# Nanobody edits against a Caballeronia C2H2-type domain-containing protein

Target: MDTVLSDQFECFHCRKTFGGGVYEIVHERCRLHFEERVPYVESLNLRGLECYCSRACLESRVDRVMAREKIPVTHPGPDRIANCSICRTPVDRTEVHHAYLATLSEPLDDVTWDTLQTEYLAVLCKTCGR

Starting nanobody binder (numbered sequentially): QVQLQESGGGLVQAGGSLRLSCAGSGRTFSRKLVAWFRQAPGKEREFVSSITAGDDATVYRDSVKGRFTIARDNAANAVYLQMNSLKPEDTAVYYCAAINEVTLEAYWGQGTQVTVSS

In silico complex, binder last:
């Protein structure tokens, strides 16, 4: 019978293999919902860019990855309205928009994940997120 | 992502009862807020009920209070929605969602149809 191996990822920074918690930089097309005191994020598309074994490795790569994506790092807060990181137009996050995120996720099996932490690196309006 | 499967839907006469189940996979399901939403044809999805992780605090849409009861069973890795005194206006596809209360990431089931005939 198949056994899930714990060391199934390779860190993009230090190149060591690792298992357990996975740090990632991701690009997400999404919108926020604030329905009936149950807020949540609707993810429309998610693209993983790089993965890392630790926060330190992720932090070492952020500027390089974001420069490659041509997206300024602006660390927008969690507010409903944020300025687009590129054009500075106000973005209402309850409408479709784009985000770049640093995340920590726990793999539960080969295909199942649970995201434990998120940090916004950038937010983009629909036009700039293309 | 967390896998969810709804069950328990079906056809029932007005005044009848159904119990919906939301079965979660994975060890973190018990740490999620679970919410039921419903969507009738041509209408927007609407909140029905929720139960928090840990303290099992419950919230209900006003139109279902006293008729619907949400409960969590962590040993079964499931959440249930007991629907009593069903009305034709309760007809909808019912969806469960498991939501991380910190990151707001949501995981959705595929839905189960509830049809209440008069």
């Amino acid at each position: 019978m198949d056994t899930v191996l714990s060391d199934q990822f390779e860190c993009f920074h230090c190149r060591k293999t690792f298992g357990g918690g996975v740090y990632e930089i991701v690009h997400e097309r999404c919108r926020l919902h604030f329905e009936e005191r149950v807020p949540y994020v609707e993810s429309l598309n998610l693209r993983g860019l790089e993965c890392y074994c630790s926060r330190a490795c992720l932090e070492s790569r952020v500027d390089r990855v974001m420069a490659r994506e041509k997206i300024p790092v602006t660390h927008p807060g969690p507010d409903r309205i944020a300025n687009c990181s590129i054009c500075r137009t106000p973005v209402d996050r309850t409408e479709v928009h784009h985000a770049y995120l640093a995340t920590l996720s726990e793999p539960l099996d080969d295909v199942t994940w649970d995201t434990l932490q998120t940090e916004y690196l950038a937010v983009l309006c629909k036009t700039c997120g293309r | 992502q967390v896998q969810l499967q709804e069950s328990g839907g079906g056809l029932v006469q007005a005044g009848g009862s159904l119990r919906l189940s939301c079965a979660g996979s994975g060890r973190t399901f018990s740490r999620k807020l679970v919410a039921w939403f419903r969507q009738a044809p041509g209408k927007e999805r609407e909140f029905v009920s929720s139960i928090t992780a840990g303290d099992d605090a419950t919230v209900y849409r006003d139109s279902v209070k006293g008729r619907f009861t949400i409960a969590r069973d962590n040993a079964a890795n499931a959440v249930y929605l007991q629907m009593n005194s069903l009305k034709p206006e309760d007809t909808a596809v019912y969806y469960c969602a498991a939501i991380n209360e910190v990151t707001l990431e949501a995981y959705w089931g595929q839905g189960t149809q509830v049809t209440v005939s008069s």

All structures and binding outcomes here come from computational prediction, not measurement.

## R27L and T28V

In CDR1, R27 forms a salt bridge with target E106 and touches L108, while T28 touches target L108 and D114. Do R27L and T28V leave predicted binding intact?

Result: No, they impair it. L27 only grazes target T112, V28 keeps just L108, and hydrogen bonds to target W113 and D114 disappear elsewhere. Those losses may outweigh the gains, including binder R31's salt bridge to D114. The starting design remains the parent, the best design so far.

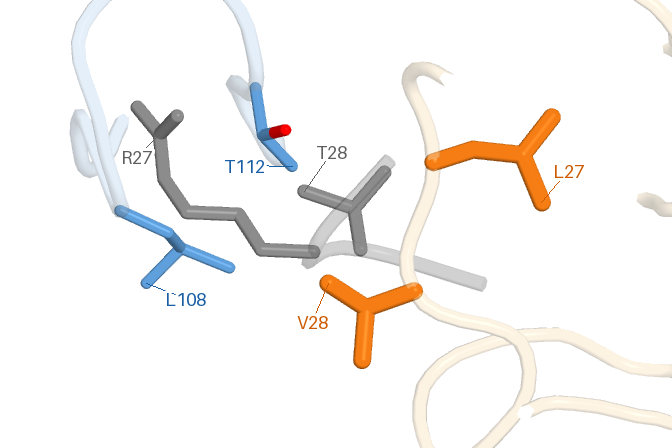
R27L and T28V near target L108 and T112, with the old binder overlaid on the new pose (old side chains gray, new orange, target blue). The close-ups each come from a single predicted structure, whose polar contacts are dashed; only those that persist from model to model count as bonds in the text.

## E105Q

E105, in CDR3, hydrogen-bonds to target T115. Would E105Q tighten or loosen the modelled grip?

Result: Tighten it. Q105 rests against T115 and bonds to its backbone too. Glutamine's amide can donate hydrogen bonds, and removing a negative charge probably suits this acidic region. This variant becomes the parent.

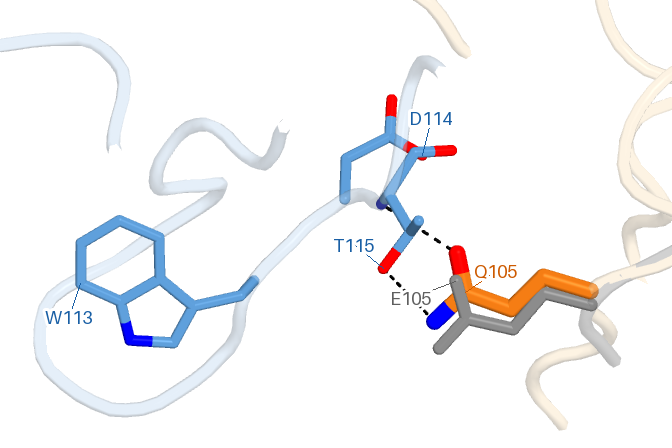
E105Q beside target W113, D114 and T115.

## T28A, K32E and I99L

In CDR1, T28 now hydrogen-bonds to target D114, and K32 forms a salt bridge with it. CDR3's I99 touches target Y40. Which way does predicted binding move with these edits?

Result: Sharply downward, with no reliable placement of the binder. D114 loses two partners and faces a like charge, a plausible cause, although no edit is isolated.

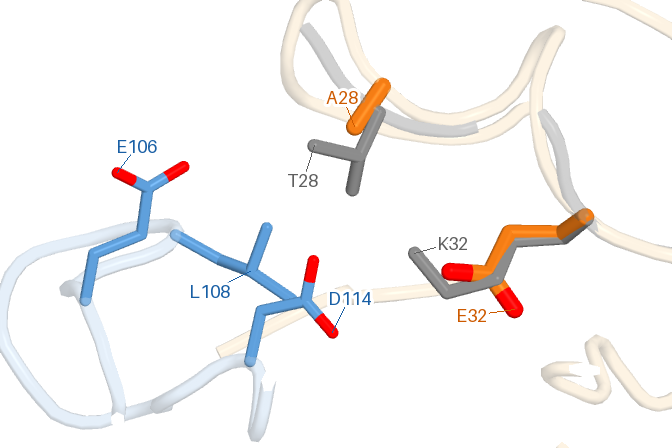
T28A and K32E, overlaid on the parent's pose, near target E106, L108 and D114.

## R31K

CDR1's R31 has no consistent target contact. Does R31K leave predicted binding intact?

Result: Yes, essentially untouched. Lysine keeps the charge and likewise finds no steady partner. The parent stays.

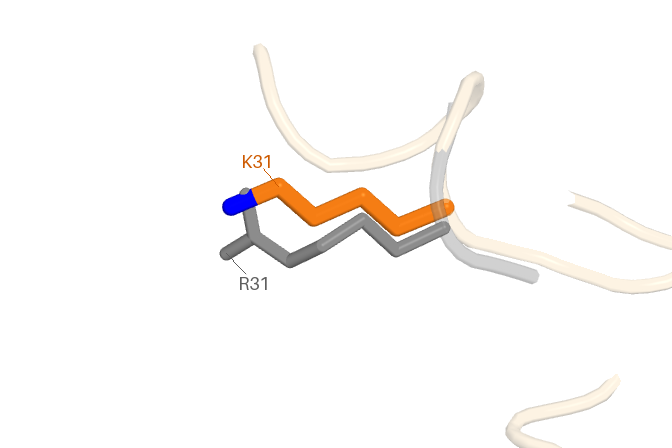
R31K, with no target residue close enough to draw.

## T28Y, L33F and L104I

T28 bonds to target D114, and CDR1's L33 touches target V38. CDR3's L104 lies against target P39 and Y40, pairing backbones with V41. Would these edits tighten or loosen the modelled grip?

Result: Loosen it greatly, leaving the binder's position uncertain. The added rings may crowd the interface, or isoleucine's branching may disturb the backbone pairing.

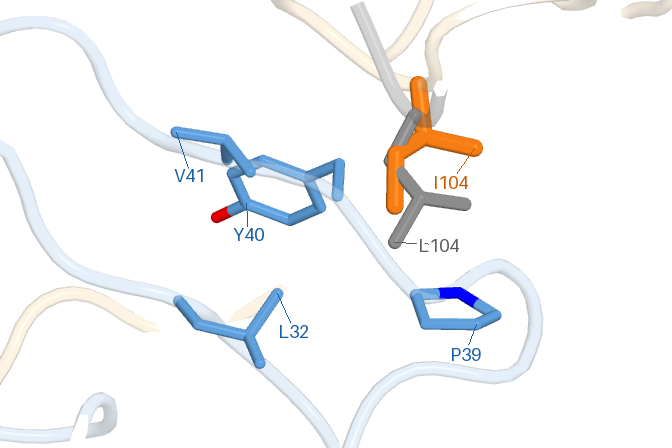
L104I beside target L32, P39, Y40 and V41.

## G26R, Q105Y and Y107H

CDR1's G26 grazes target L108, Q105 bonds to target T115, and CDR3's Y107 touches L108. In which direction does predicted binding change?

Result: Upward. R26 lies against L108 and bonds to its backbone. Y105 hydrogen-bonds to target E28 and touches V41, T115 and T118. H107 bonds to target W113's backbone and touches L108, T112 and D114. Each edit adds contacts, so any could contribute. All three enter the parent.

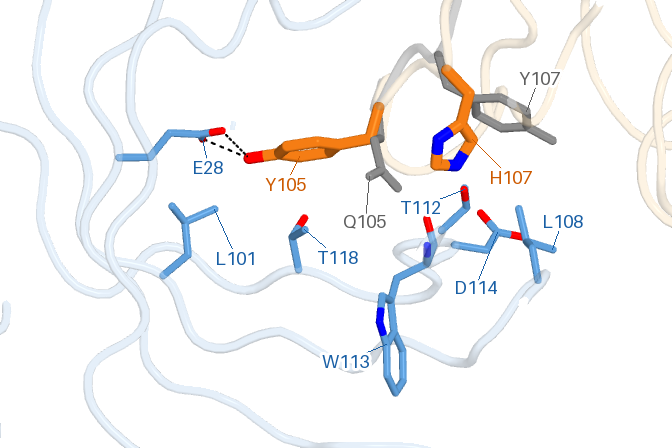
Q105Y and Y107H among target residues including E28, W113 and D114.

## T103M and Y105F

CDR3's T103 bonds to target T115's backbone and lies along L116, Q117 and T118. Y105 bonds to target E28. Do these edits leave predicted binding intact?

Result: No, they impair it severely, and no dependable complex emerges. Each removes a hydroxyl, so lost hydrogen bonding is a reasonable suspect.

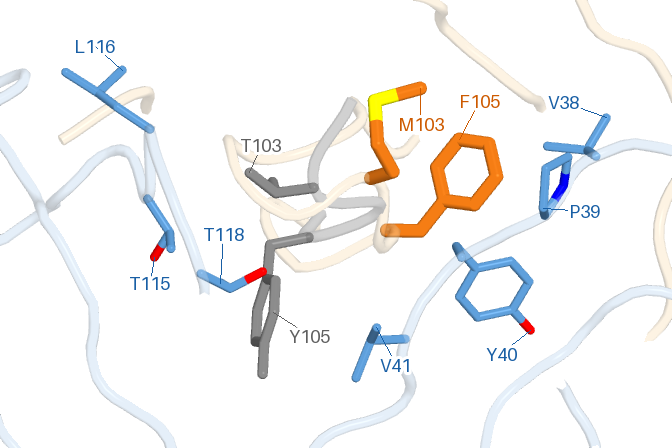
T103M and Y105F, overlaid on the parent's pose, near target V41, T115 and T118.

## V34L and A57S

Neither V34 in CDR1 nor A57 in CDR2 steadily contacts the target. Would these edits tighten or loosen the modelled grip?

Result: Tighten it. Neither new residue makes steady contact, and although binder R27 gains a bond to target P107's backbone, the contacts offer no clear explanation. Both edits enter the parent.

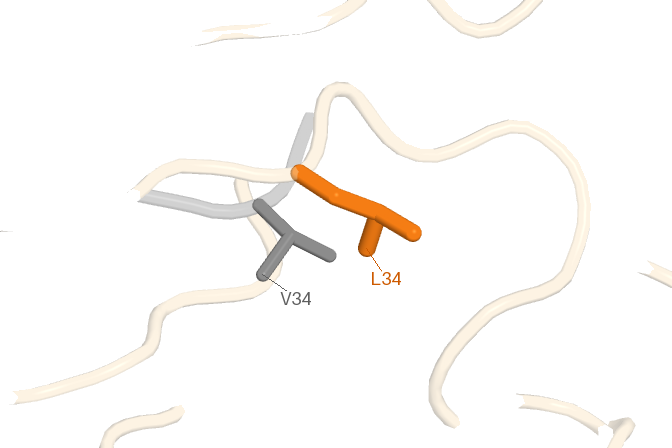
V34L, with no target residue close enough to draw.

## K32D, A53G and G54K

K32 pairs with target D114, while CDR2's A53 and G54 have no steady target partners. Which way does predicted binding move?

Result: Downward. None of the new residues holds a target contact. Replacing the salt bridge with two like charges is the likeliest cause, though the CDR2 edits could contribute.

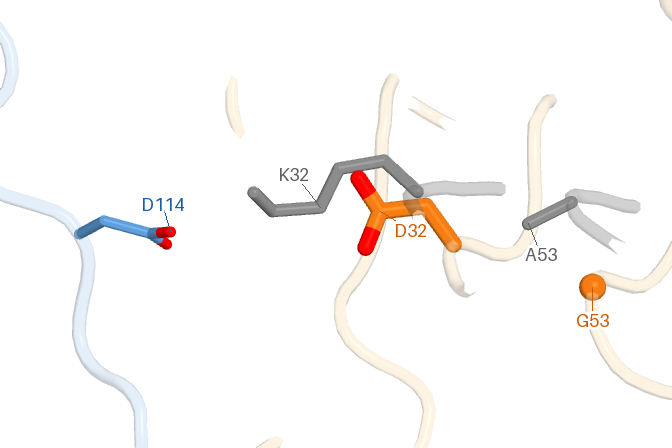
K32D and A53G, shown with target D114.

## R27S and L33V

R27 pairs with target E106 and bonds to P107's backbone, while L33 touches target V38. Do these edits leave predicted binding intact?

Result: Yes, largely unchanged. S27 merely brushes target L108, and V33 still reaches V38. The E106 salt bridge appears dispensable, although gains elsewhere may compensate. The parent stays.

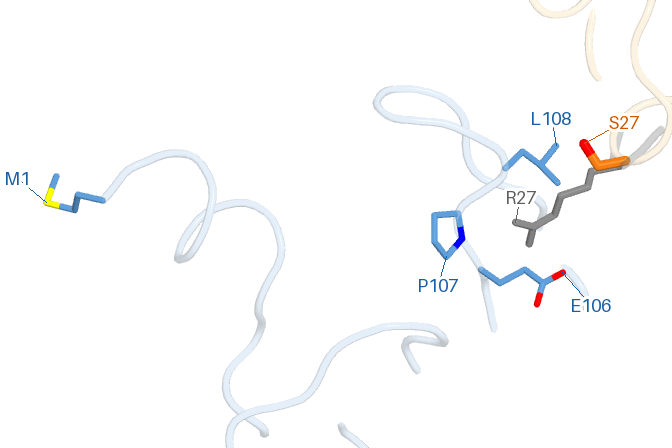
R27S near target E106, P107 and L108.

## I99L and Y105M

I99 touches target Y40, while Y105 bonds to target E28 and touches V41, T115 and T118. Would these edits tighten or loosen the modelled grip?

Result: Loosen it. L99 keeps Y40 and adds target V38, but M105 reaches only D114 and T115. Losing tyrosine's broad coverage and its E28 bond probably outweighs the gain.

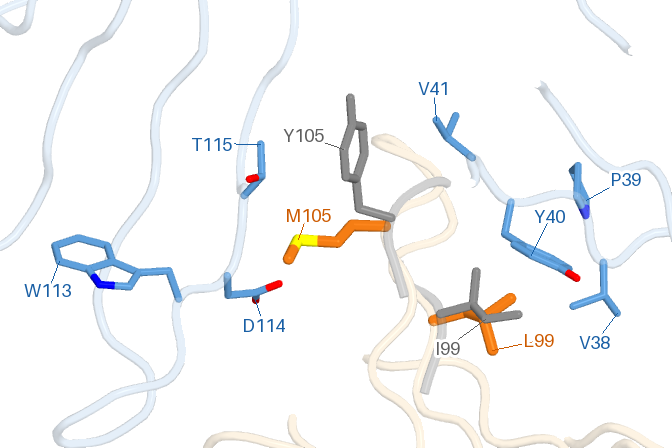
I99L and Y105M near target V38, Y40, D114 and T115.

## V59D and H107S

CDR2's V59 touches target R37, while H107 touches target L108 and bonds to D114. In which direction does predicted binding change?

Result: Neither, appreciably. D59 forms a salt bridge with R37, while the short S107 loses steady contact. The effects may cancel, and the parent stays.

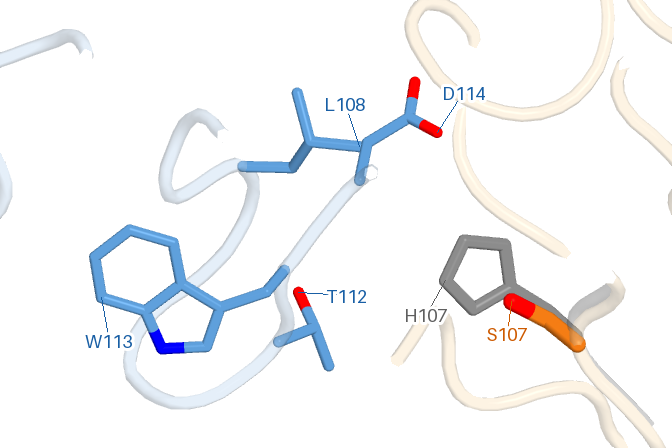
H107S near target L108, T112, W113 and D114.

## V59I and L104E

V59 touches target R37, while L104 lies against target P39 and Y40 and pairs backbones with V41. Do these edits leave predicted binding intact?

Result: Yes, about the same. Both new residues retain these contacts. Glutamate's methylene groups probably stand in for leucine, and backbone pairing needs no side-chain atoms. The parent stays.

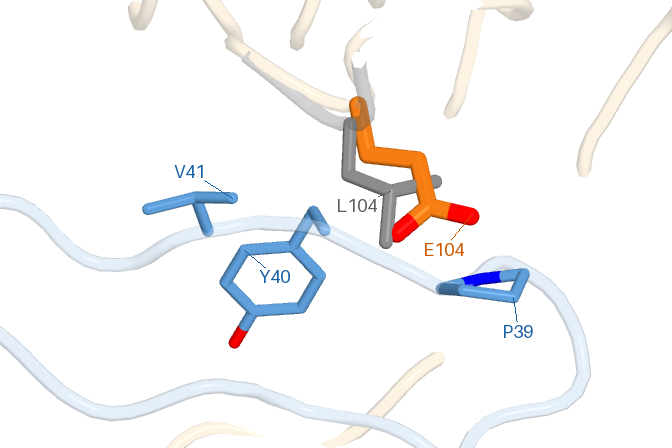
L104E beside target P39, Y40 and V41.

## L33W, Y105W and H107T

L33 touches target V38, Y105 bonds to target E28, and H107 bonds to target D114. Would these edits tighten or loosen the modelled grip?

Result: Loosen it greatly. W33 adds target P39, but W105 touches E28 without bonding, and T107 only skims target T112, W113 and D114. Extra bulk apparently cannot replace the polar contacts, though no edit is isolated.

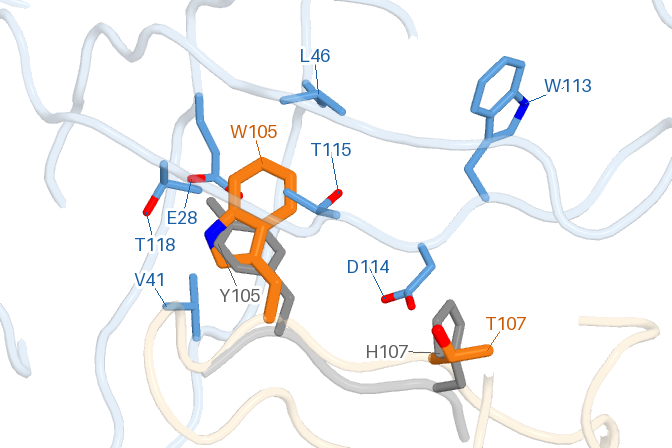
Y105W and H107T near target E28, V41, W113 and D114.

## L104K and Y105R

L104 sits along target P39, Y40 and V41, and Y105 bonds to target E28. Which way does predicted binding move?

Result: It holds roughly level. K104 preserves leucine's contacts, while R105 forms a salt bridge with E28 and bonds to target Y120. Arginine probably substitutes for tyrosine because it too can reach E28 and donate a hydrogen bond. The parent stays.

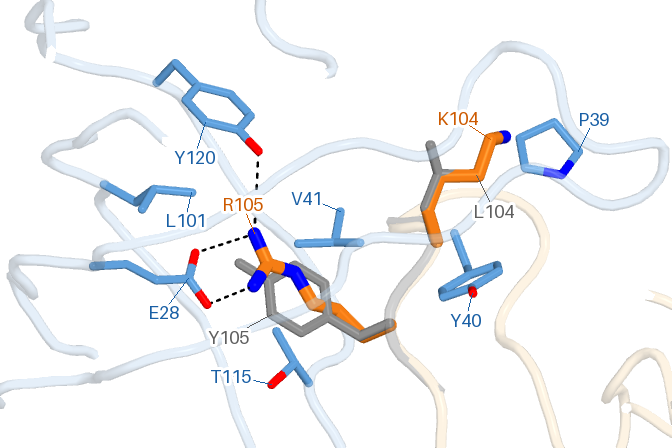
L104K and Y105R near target E28, P39, Y40 and Y120.

## K32F, Y105D and H107Y

K32 and H107 both engage target D114, while Y105 bonds to target E28. Do these edits leave predicted binding intact?

Result: No, they impair it severely, and the binder shifts. F32 touches target L108 and D114 without a salt bridge, and D105 bonds only to target T115. Y107 bonds to D114 and W113's backbone, so the losses at 32 and 105 look more responsible.

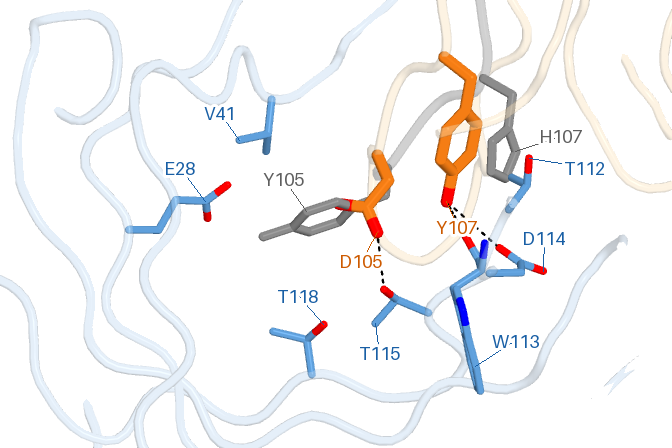
Y105D and H107Y near target E28, W113, D114 and T115.

## V59N, N100D and T103P

V59 touches target R37, CDR3's N100 grazes target T115 and L116, and T103 bonds to T115's backbone. Would these edits tighten or loosen the modelled grip?

Result: Loosen it greatly, with no trustworthy binding position. Proline donates no hydrogen bond and constrains the loop, which may explain this, but the other edits could contribute.

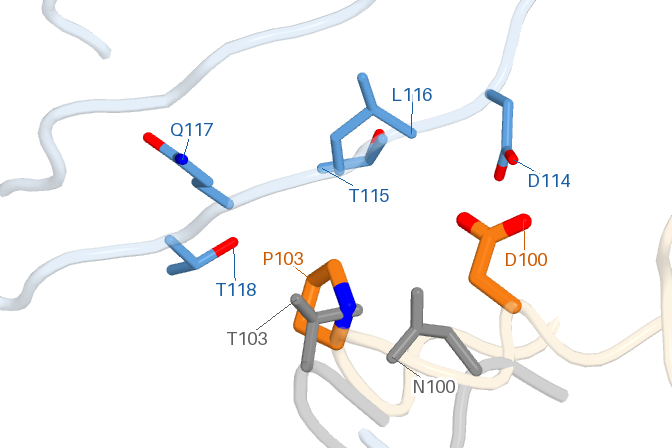
N100D and T103P beside target D114 through T118.

## R27L and L104W

R27 engages target E106 and P107, while L104 sits along target P39, Y40 and V41. In which direction does predicted binding change?

Result: Upward. L27 settles against target L108 and D114, and binder R26 regains L108. W104 keeps leucine's contacts and also reaches target F34. Broader nonpolar contact probably helps. R27L fared worse alongside T28V in the starting design, so its context or the tryptophan may be decisive. Both edits are kept.

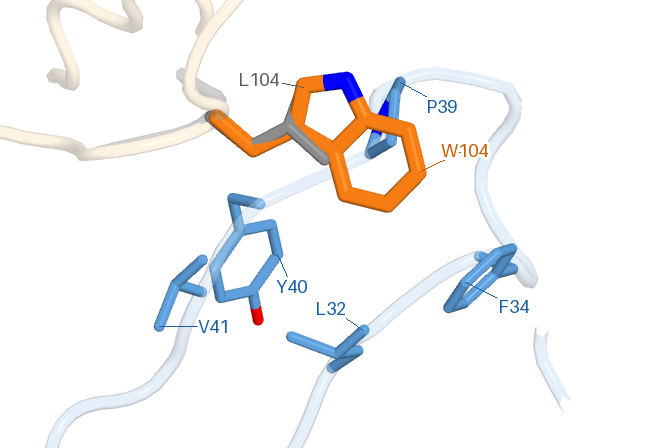
L104W among target L32, F34, P39, Y40 and V41.

## The final design

This last variant is the best overall, with a confidently modelled interface and far better predicted binding than the start. It carries G26R, R27L, V34L, A57S, L104W, E105Y and Y107H.

Final sequence: QVQLQESGGGLVQAGGSLRLSCAGSRLTFSRKLLAWFRQAPGKEREFVSSITAGDDSTVYRDSVKGRFTIARDNAANAVYLQMNSLKPEDTAVYYCAAINEVTWYAHWGQGTQVTVSS

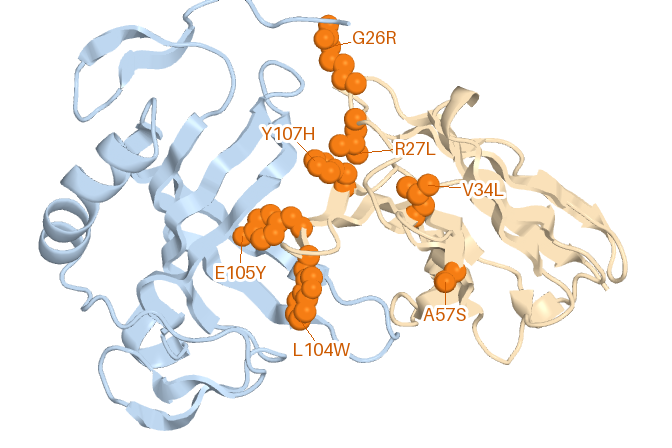
The final complex, with the target pale blue, the binder pale orange and changed side chains as orange spheres.

## What the predictions favor

On the target's nonpolar patch, the predictions favor hydrophobic binder residues: L33 and F47 against V38, and F37, I99 and W108 against Y40. Binder position 104 pairs backbones with target V41 and tolerates long charged side chains, while tryptophan extends to F34.

The target's acidic residues favor hydrogen-bond donors: tyrosine or arginine at binder position 105 for E28, and lysine at 32 for D114, supported by a more replaceable H107. Binder R26 and L27 cover target L108, and a small polar T103 fits along target L116 through T118.

The predictions argue against acidic residues at 32 or 105, losing the bond to target E28, and methionine or proline at 103. Most of this evidence comes from combined edits, so individual preferences remain inferences.